Side-chain swaps in a nanobody against a Flavobacteriaceae SmpA / OmlA family protein

Target sequence: MKFRILTLILIILTSCINETKFDSEVWNKKGVDWQVTDFREKMVADLIKSDTLIGLNKIELFELIGKPGREFDNKLEYLVREKYEWNVDPEYIKYLWVDLDKNGIVTNCYLEKTR

Starting nanobody: QVQLQESGGGLVQAGGSLRLSCAASERISNLFAVGWFRQGPGKEREFAAAIRLIGGRIYYADSVKGRFTISRDNDKNTVYLQMNSLKPDDTAVYYCAAIGRYKGGSGRDADDYDYWGQGTQVTVSS

Predicted structure:
């Protein structure tokens, strides 16, 4: 019982405490090992909530947040975090997805967490 | 790092017009957004209008929509606020503010703005 309560409180606190405002220079920092850094993870909620990307074309988007890791017809994928806790397999991976309309304009973005 | 200077304030009768200017010390095409905020007597500062210089999106507070128009002149490094159909309730100090090149935001939240001008008084008499 006590361990369950402590675990729940810890999860809630880490989710709330670590958000920062978006900073394009930090987002685009070169030489980052995403296994050990949380730079994008800390700011991605602000990036989404502020609608910063909405309405940008691809040139403006890439200038602000760089090239995607993968590009599909109407969606772009950006690595946010690979987190490892106790083993070599990631505990989770987070991606920012950016949706484009037929004219290449950003219409939506959202975070995906996978295991 | 970015300096902003407002101009164009003054006294005007209700129903009149004024155009405010915000001159920036660097190219405005290098800014993410420029916005106008205002503070009336005994009131808190509130959002009026913003233009995102990346992407070109424009936002207005409901209280000024249809009466105020924000625009830019990249050659003069200036953002304008054209204020038409002015009302006594529009009396305020108007502040220009900017979001830097590497930042973001909707442009409507004062906490997103890092650079602020000194303000210019607009007084609308009845």
């Amino acid at each position: 019982m006590k361990f369950r309560i402590l675990t729940l409180i810890l999860i809630i606190l880490t989710s709330c405490i670590n958000e920062t405002k978006f900073d394009s220079e930090v987002w685009n920092k070169k030489g980052v090992d995403w296994q050990v850094t949380d730079f994008r993870e800390k700011m991605v909620a602000d990036l989404i909530k502020s609608d910063t990307l909405i309405g940008l074309n691809k040139i403006e988007l890439f200038e602000l947040i760089g090239k995607p890791g993968r590009e599909f017809d109407n969606k772009l994928e950006y690595l946010v975090r690979e987190k490892y806790e106790w083993n070599v397999d990631p505990e989770y991976i987070k991606y920012l997805w950016v949706d484009l309309d037929k004219n290449g304009i950003v219409t939506n973005c959202y975070l995906e967490k996978t295991r | 790092q970015v300096q902003l200077q407002e101009s164009g304030g003054g006294l005007v009768q209700a129903g009149g017009s004024l155009r405010l200017s915000c001159a920036a010390s660097e190219r405005i095409s290098n800014l993410f957004a420029v916005g106008w905020f205002r503070q009336g007597p005994g009131k808190e500062r509130e959002f009026a209008a913003a233009i995102r210089l990346i992407g070109g999106r424009i936002y207005y507070a409901d209280s000024v929509k249809g009466r105020f128009t924000i625009s830019r002149d990249n050659d003069k490094n200036t953002v304008y606020l054209q204020m038409n159909s002015l009302k006594p309730d529009d009396t305020a100090v108007y502040y220009c503010a900017a979001i830097g090149r590497y930042k973001g935001g909707s442009g409507r939240d004062a906490d997103d703005y890092d650079y602020w001008g000194q303000g210019t008084q607009v007084t609308v008499s009845s």

The site on the target combined loop residues (Lys21 to Asp23, Asp51, Thr52, Ile54 to Leu56) with helical ones (Ser24, Glu25, Asp46, Ser50, Glu60, Glu63, Leu64). All structures and binding effects here were computed, and none was measured. Numbering is sequential along each chain, with no antibody scheme. Swapped residues always belong to the binder, and the parent is the best design so far.

Trial 1. Phe32→Asp (CDR1), Arg57→Asn (CDR2) and Tyr102→Asn (CDR3) were combined. Phe32 had rested on target Thr52 and Arg57 on target Ile54, while Tyr102 lay against target Ser24 and Glu25, sharing a backbone hydrogen bond with Ser24. Predicted affinity fell far below the parent's. No reliable pose emerged. Losing aromatic surface may have mattered, but the swaps were not separated.

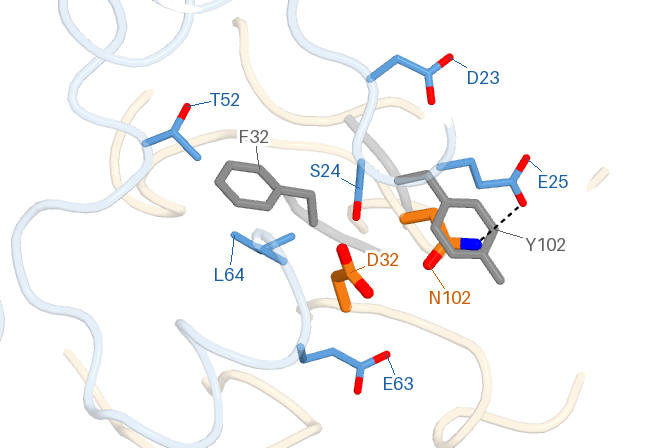
Tyr102→Asn and Phe32→Asp near target Ser24, Glu25 and Thr52, with old side chains gray, new ones orange and target residues blue. The close-ups each come from a single predicted structure, whose polar contacts are dashed; the text follows the consensus of the predictions, so the two can differ.

Trial 2. Asp112→Tyr replaced a CDR3 residue that formed a salt bridge with target Lys21. The computed result was a gain in affinity. Tyr112 lay against target Lys21 and Asp46 and hydrogen-bonded to Asp46. A ring spanning both residues probably offered more than an ion pair competing with water. This variant became the parent.

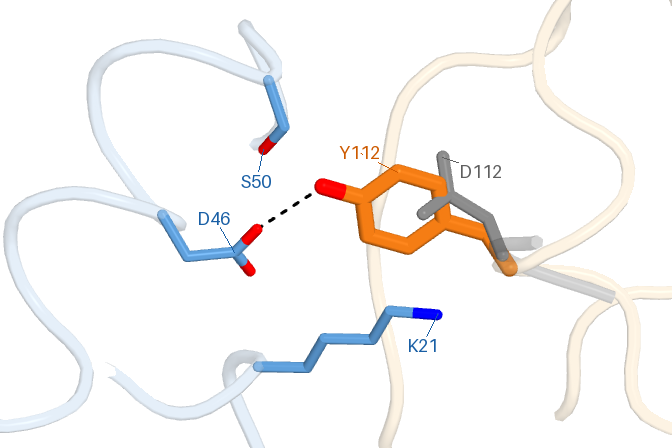
Asp112→Tyr beside target Lys21, Asp46 and Ser50.

Trial 3. Phe32→Tyr and Leu53→Met (CDR2) came with Tyr112→Asp. Phe32 had touched target Thr52, Leu53 had no lasting target contact, and Tyr112 spanned target Lys21 and Asp46. The variant was expected to bind much more weakly than the parent. Tyr32 added a hydrogen bond to the Thr52 backbone, Met53 stayed unengaged, and Asp112 restored the salt bridge without reaching Asp46. Undoing trial 2 likely contributed, though its share was unknown.

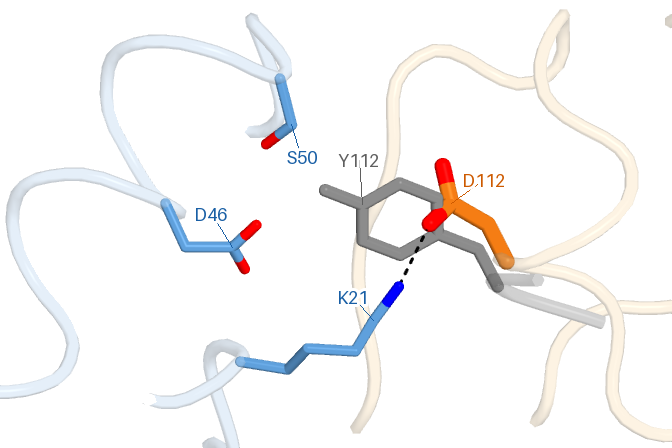
Tyr112→Asp beside target Lys21, Asp46 and Ser50.

Trial 4. Lys103→Leu, Gly105→Ser and Ser106→Tyr all lay in CDR3. Lys103 had formed a salt bridge with target Asp23, the Gly105 backbone hydrogen-bonded to target Thr52, and Ser106 grazed target Ser50. In the model, these swaps hurt binding badly. The complex could not be placed with confidence, leaving both the lost charge and the added bulk as possible causes.

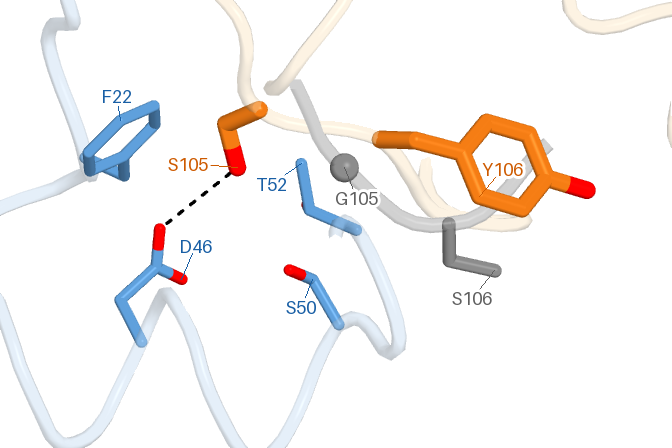
Ser106→Tyr and Gly105→Ser near target Asp46, Ser50 and Thr52.

Trial 5. Tyr102→His changed the ring lying against target Ser24 and Glu25, at a position whose backbone bonded to that of Ser24. The swap appeared neutral for predicted binding, and the parent stayed. His102 kept the backbone bond and the Glu25 contact and added hydrogen bonding to Ser24. The new polar contacts may only have offset the smaller ring surface.

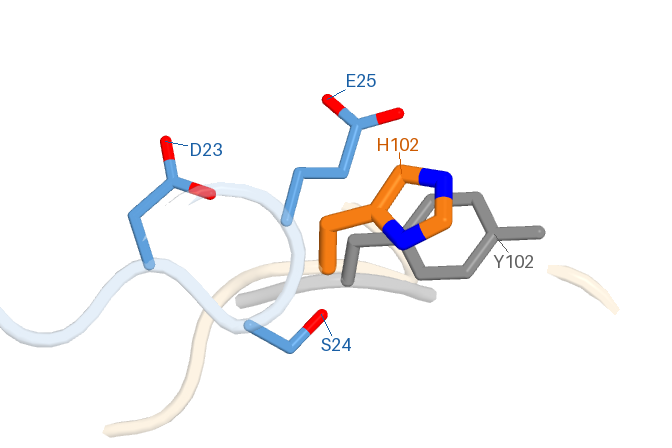
Tyr102→His beside target Asp23, Ser24 and Glu25.

Trial 6. Tyr112→Asn replaced the ring that touched target Lys21 and hydrogen-bonded to target Asp46. The modelled binder underperformed the parent by a wide margin. Asn112 hydrogen-bonded to Lys21 but missed Asp46. Binder Asp109 gained a salt bridge with Lys21, while binder Asp111 lost its backbone bond to that lysine and Tyr102 lost touch with target Glu25. A short polar side chain apparently could not do the tyrosine's job.

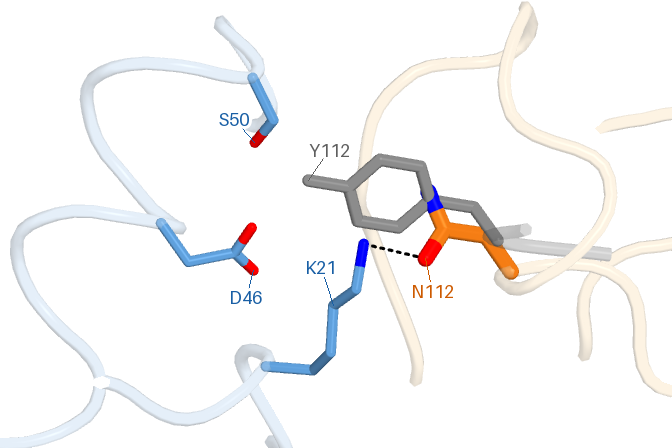
Tyr112→Asn beside target Lys21, Asp46 and Ser50.

Trial 7. Phe32→Tyr, Ile54→Met and Tyr102→Leu touched all three CDRs. Phe32 had rested on target Thr52, binder Ile54 on target Leu56 and Glu60, and Tyr102 on target Ser24 and Glu25. Predicted affinity improved over the parent. Tyr32 added a hydrogen bond to the Thr52 backbone, Met54 extended its contacts to target Glu63 and Leu64, and Leu102 preserved the tyrosine's contacts. Binder Arg101 also settled against Glu63. The new hydroxyl and the longer, flexible methionine were both plausible contributors, but neither was isolated. All three swaps joined Tyr112 in the new parent.

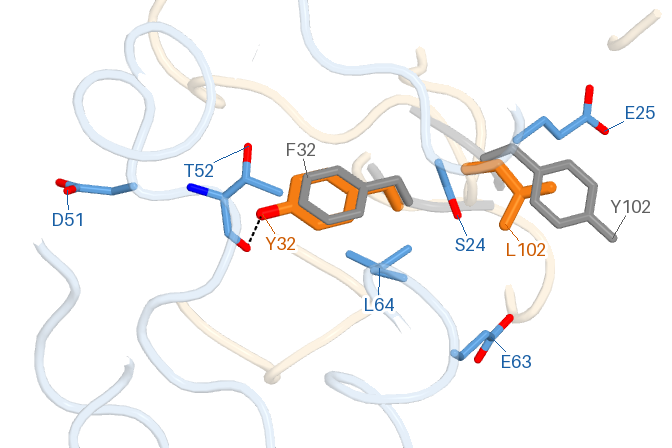
Tyr102→Leu and Phe32→Tyr near target Ser24, Glu25 and Thr52.

Trial 8. Gly104→Asp, Gly105→Val and Tyr112→Thr were combined in CDR3. Gly104 had brushed target Thr52, Gly105 bonded to it through the backbone, and Tyr112 now covered target Lys21, Asp46 and Ser50. The computed outcome was a large loss in affinity. No dependable pose was found. Restricting the glycine-rich loop or removing the ring could each have been responsible.

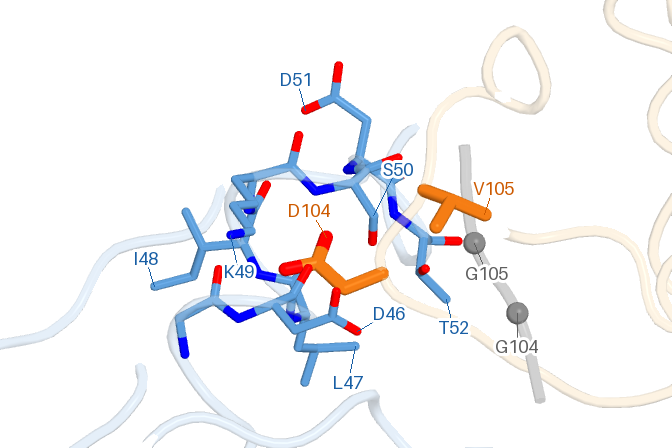
Gly104→Asp and Gly105→Val, laid onto the parent's pose, near target Asp46, Ser50 and Thr52.

Trial 9. Tyr32→Leu, Gly55→Tyr (CDR2) and Arg101→Ser (CDR3) were tried together. Tyr32 had hydrogen-bonded to the target Thr52 backbone, the backbone of binder Gly55 bonded to target Glu60, and Arg101 formed a salt bridge with target Glu63. Far weaker binding than the parent's was expected. The binder's position was uncertain, so the loss could not be traced to any one swap.

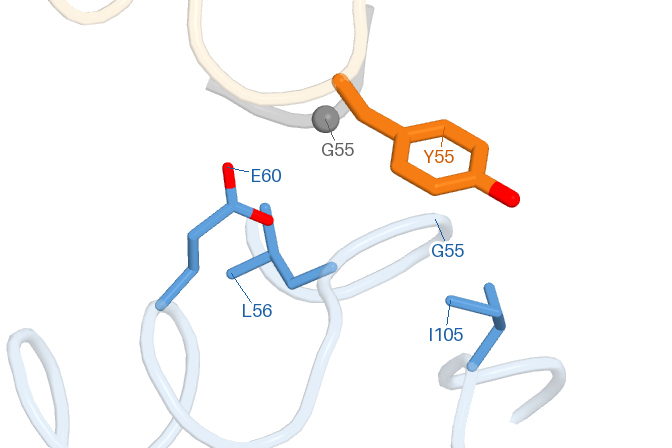
Binder Gly55→Tyr, laid onto the parent's pose, near target Gly55, Leu56 and Glu60.

Trial 10. Gly55→Ser put a small side chain on the binder residue whose backbone hydrogen-bonded to target Glu60. It hurt modelled binding severely. Ser55 touched the target's own Gly55, and the Glu60 bond disappeared. Farther off, Leu102 lost contact with target Glu25 and Tyr112 with target Ser50. This suggested that even a small side chain shifted how the binder sat.

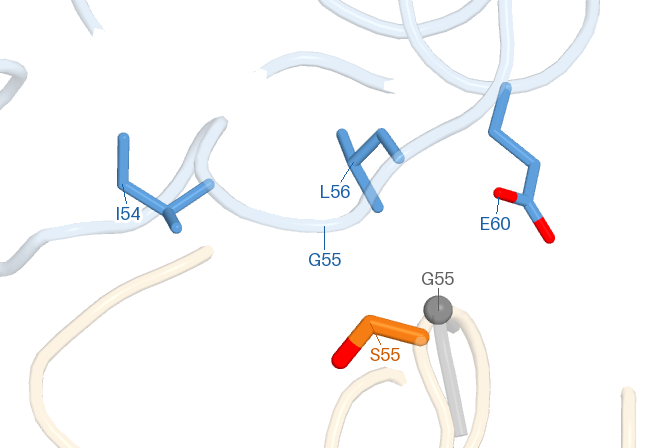
Binder Gly55→Ser beside target Ile54, Gly55, Leu56 and Glu60.

Trial 11. Gly105→Asn altered the CDR3 residue whose backbone hydrogen-bonded to target Thr52. The swap appeared to compromise predicted binding heavily. Asn105 bonded to target Asp46 instead, and Tyr112 lost contact with target Ser50. The new bond apparently did not make up for disturbing a loop that may have depended on glycine's small size or flexibility.

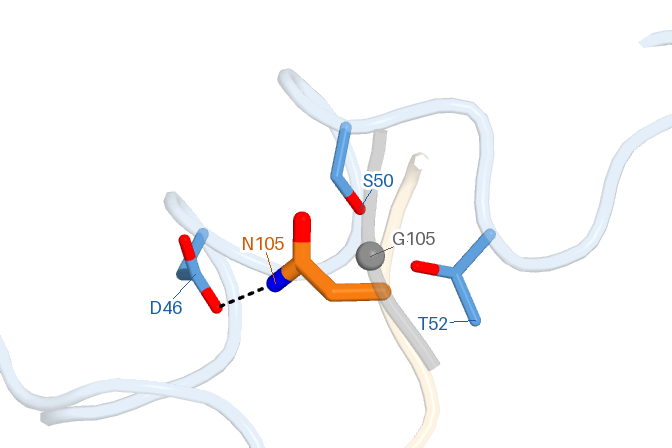
Gly105→Asn beside target Asp46, Ser50 and Thr52.

Trial 12. Arg101→Asn, Ser106→Asn and Asp111→Gln all fell in CDR3. Arg101 had paired with target Glu63, Ser106 rested on target Ser50, and the Asp111 backbone bonded to target Lys21. The modelled binder underperformed the parent. Asn106 and Gln111 kept the old contacts, but Asn101 only skimmed target Glu63 and Leu64, and binder Arg52 lost its bond to the target Thr52 backbone. The missing salt bridge was a plausible cause, untested on its own.

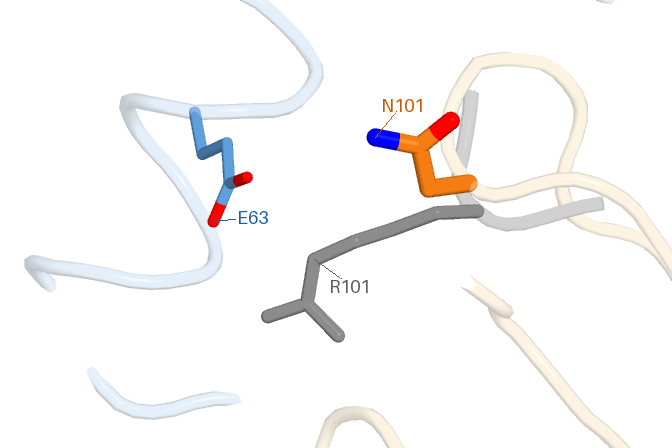
Arg101→Asn beside target Glu63.

Trial 13. Gly104→Leu, Ser106→Val and Asp111→Glu replaced residues that had, respectively, brushed target Thr52, rested on target Ser50 and made a backbone bond to target Lys21. Predicted affinity dropped sharply from the parent's. No trustworthy pose resulted. Branched side chains may have crowded the loop, but there were no contacts to check this against.

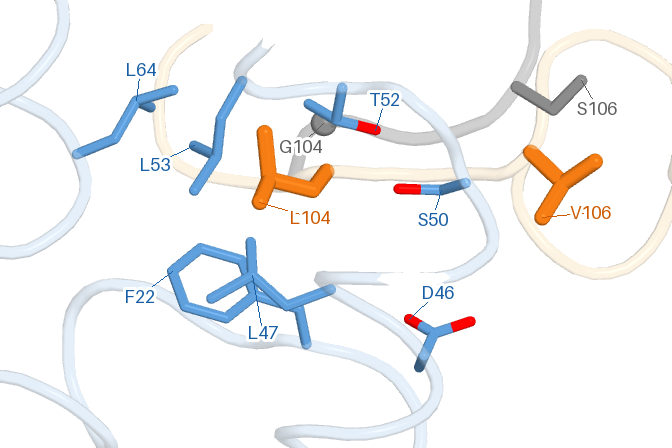
Gly104→Leu and Ser106→Val near target Phe22, Ser50 and Thr52.

Trial 14. Gly105→Thr, Asp111→Phe and Tyr112→Phe were combined. Gly105 and Asp111 had made backbone bonds to target Thr52 and Lys21, respectively, and Tyr112 hydrogen-bonded to target Asp46. The calculation pointed to a large loss in affinity. The pose was unresolved. Phenylalanine lacks tyrosine's hydroxyl, but with Gly105 also replaced, the value of that group could not be judged.

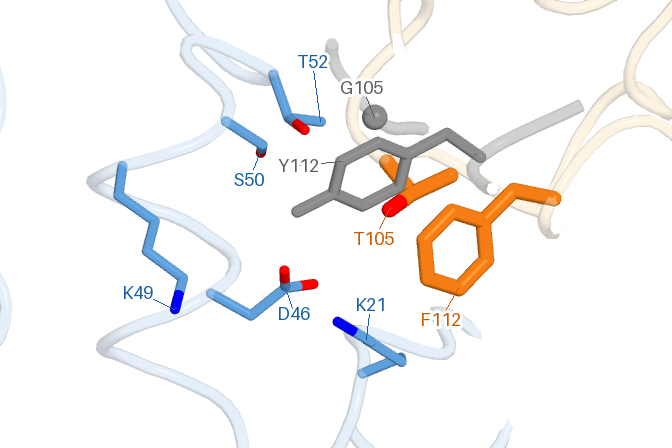
Tyr112→Phe and Gly105→Thr near target Lys21, Asp46, Ser50 and Thr52.

Trial 15. Arg57→Asp reversed the charge of a CDR2 residue that only grazed target Ile54 and Gly55. The variant was expected to bind about as tightly as the parent, which was kept. Asp57 still brushed target Ile54. The position was probably too peripheral for its charge to matter.

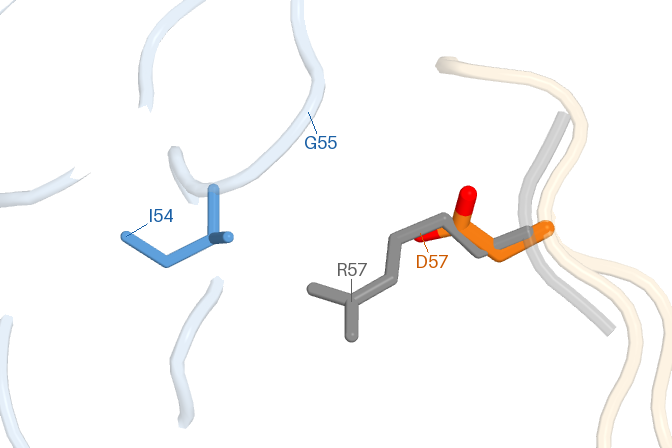
Arg57→Asp beside target Ile54 and Gly55.

Trial 16. Arg52→Lys (CDR2) came with Gly105→His and Tyr112→Asp. Arg52 had hydrogen-bonded to the backbone of target Asp51, Thr52 and Ile54. Gly105 bonded to Thr52, and Tyr112 covered target Lys21, Asp46 and Ser50. The swaps hurt computed binding greatly. Lys52 retained only the Asp51 bond, and Asp112 formed a salt bridge with Lys21. His105 kept the Thr52 bond and took over the tyrosine's contacts, including the bond to Asp46. Lysine probably could not match arginine's spread of hydrogen-bond donors, though any of the swaps could have contributed.

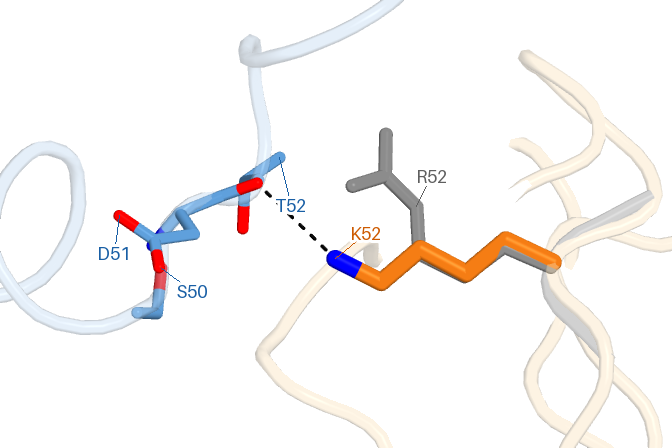
Arg52→Lys beside target Ser50, Asp51 and Thr52, with the old binder laid onto the new pose.

Trial 17. Gly105→Ser, this time alone, changed the residue whose backbone bonded to target Thr52. It appeared to weaken predicted binding greatly. Ser105 kept that bond, and binder Ser106 gained a backbone bond with target Ser50, so the contacts did not explain the loss. The loop may have needed a conformation that glycine adopts most easily.

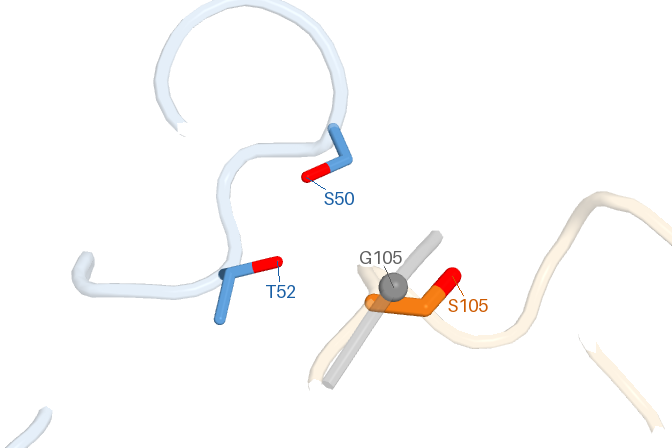
Gly105→Ser beside target Ser50 and Thr52.

Trial 18. Arg57→Asn, Leu102→Ile and Gly105→Lys were combined. Arg57 had skimmed target Ile54 and Gly55, Leu102 lay on target Ser24 and Glu25, and Gly105 bonded to target Thr52. The modelled binder fell far short of the parent. No reliable pose was obtained. The loss fitted the earlier swaps at Gly105, although the other two changes could not be ruled out.

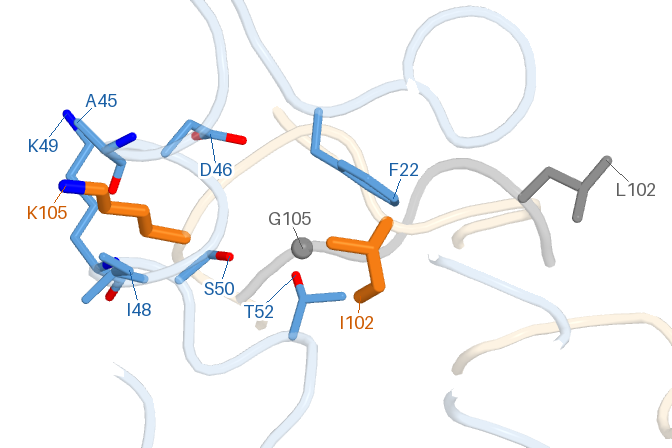
Leu102→Ile and Gly105→Lys, laid onto the parent's pose, with target Phe22, Asp46, Ser50 and Thr52.

The best design was that of trial 7, carrying Phe32→Tyr, Ile54→Met, Tyr102→Leu and Asp112→Tyr. It had a confidently modelled interface and was predicted to bind far better than the starting nanobody.

Final sequence: QVQLQESGGGLVQAGGSLRLSCAASERISNLYAVGWFRQGPGKEREFAAAIRLMGGRIYYADSVKGRFTISRDNDKNTVYLQMNSLKPDDTAVYYCAAIGRLKGGSGRDADYYDYWGQGTQVTVSS

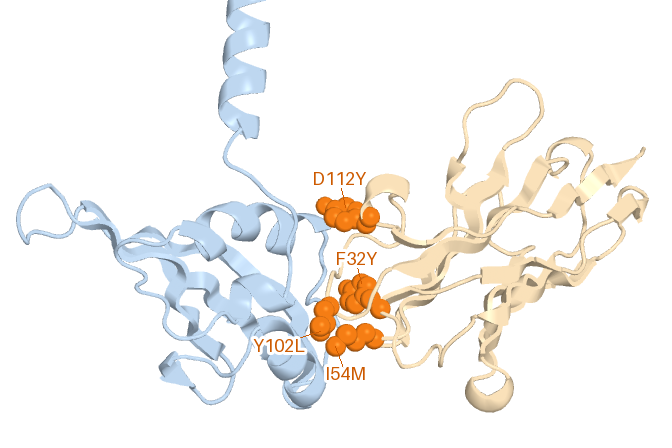
The whole final complex, with the target pale blue, the binder pale orange and side chains that differ from the start as orange spheres.

For this target, the predictions favored tyrosine at binder position 112, long enough to cover target Lys21 and Ser50 while hydrogen-bonding to Asp46. They also favored glycine at binder positions 55 and 105, whose backbones bonded to target Glu60 and Thr52. Tyr32, bonding to the target Thr52 backbone, and Met54, reaching across target Leu56, Glu60, Glu63 and Leu64, were favored as a set with Leu102.

The best model also used binder Arg52 to bond to the backbone of the target's Asp51 to Ile54 loop, and the basic Arg101 and Lys103 to pair with target Glu63 and Asp23. These looked worth keeping, though none was swapped alone. Binder position 102, bonded to target Ser24 through its backbone, accommodated tyrosine, histidine or leucine, and position 57 tolerated either charge. The predictions argued most clearly against short polar residues at 112 and against side chains at 55 or 105, even one as small as serine.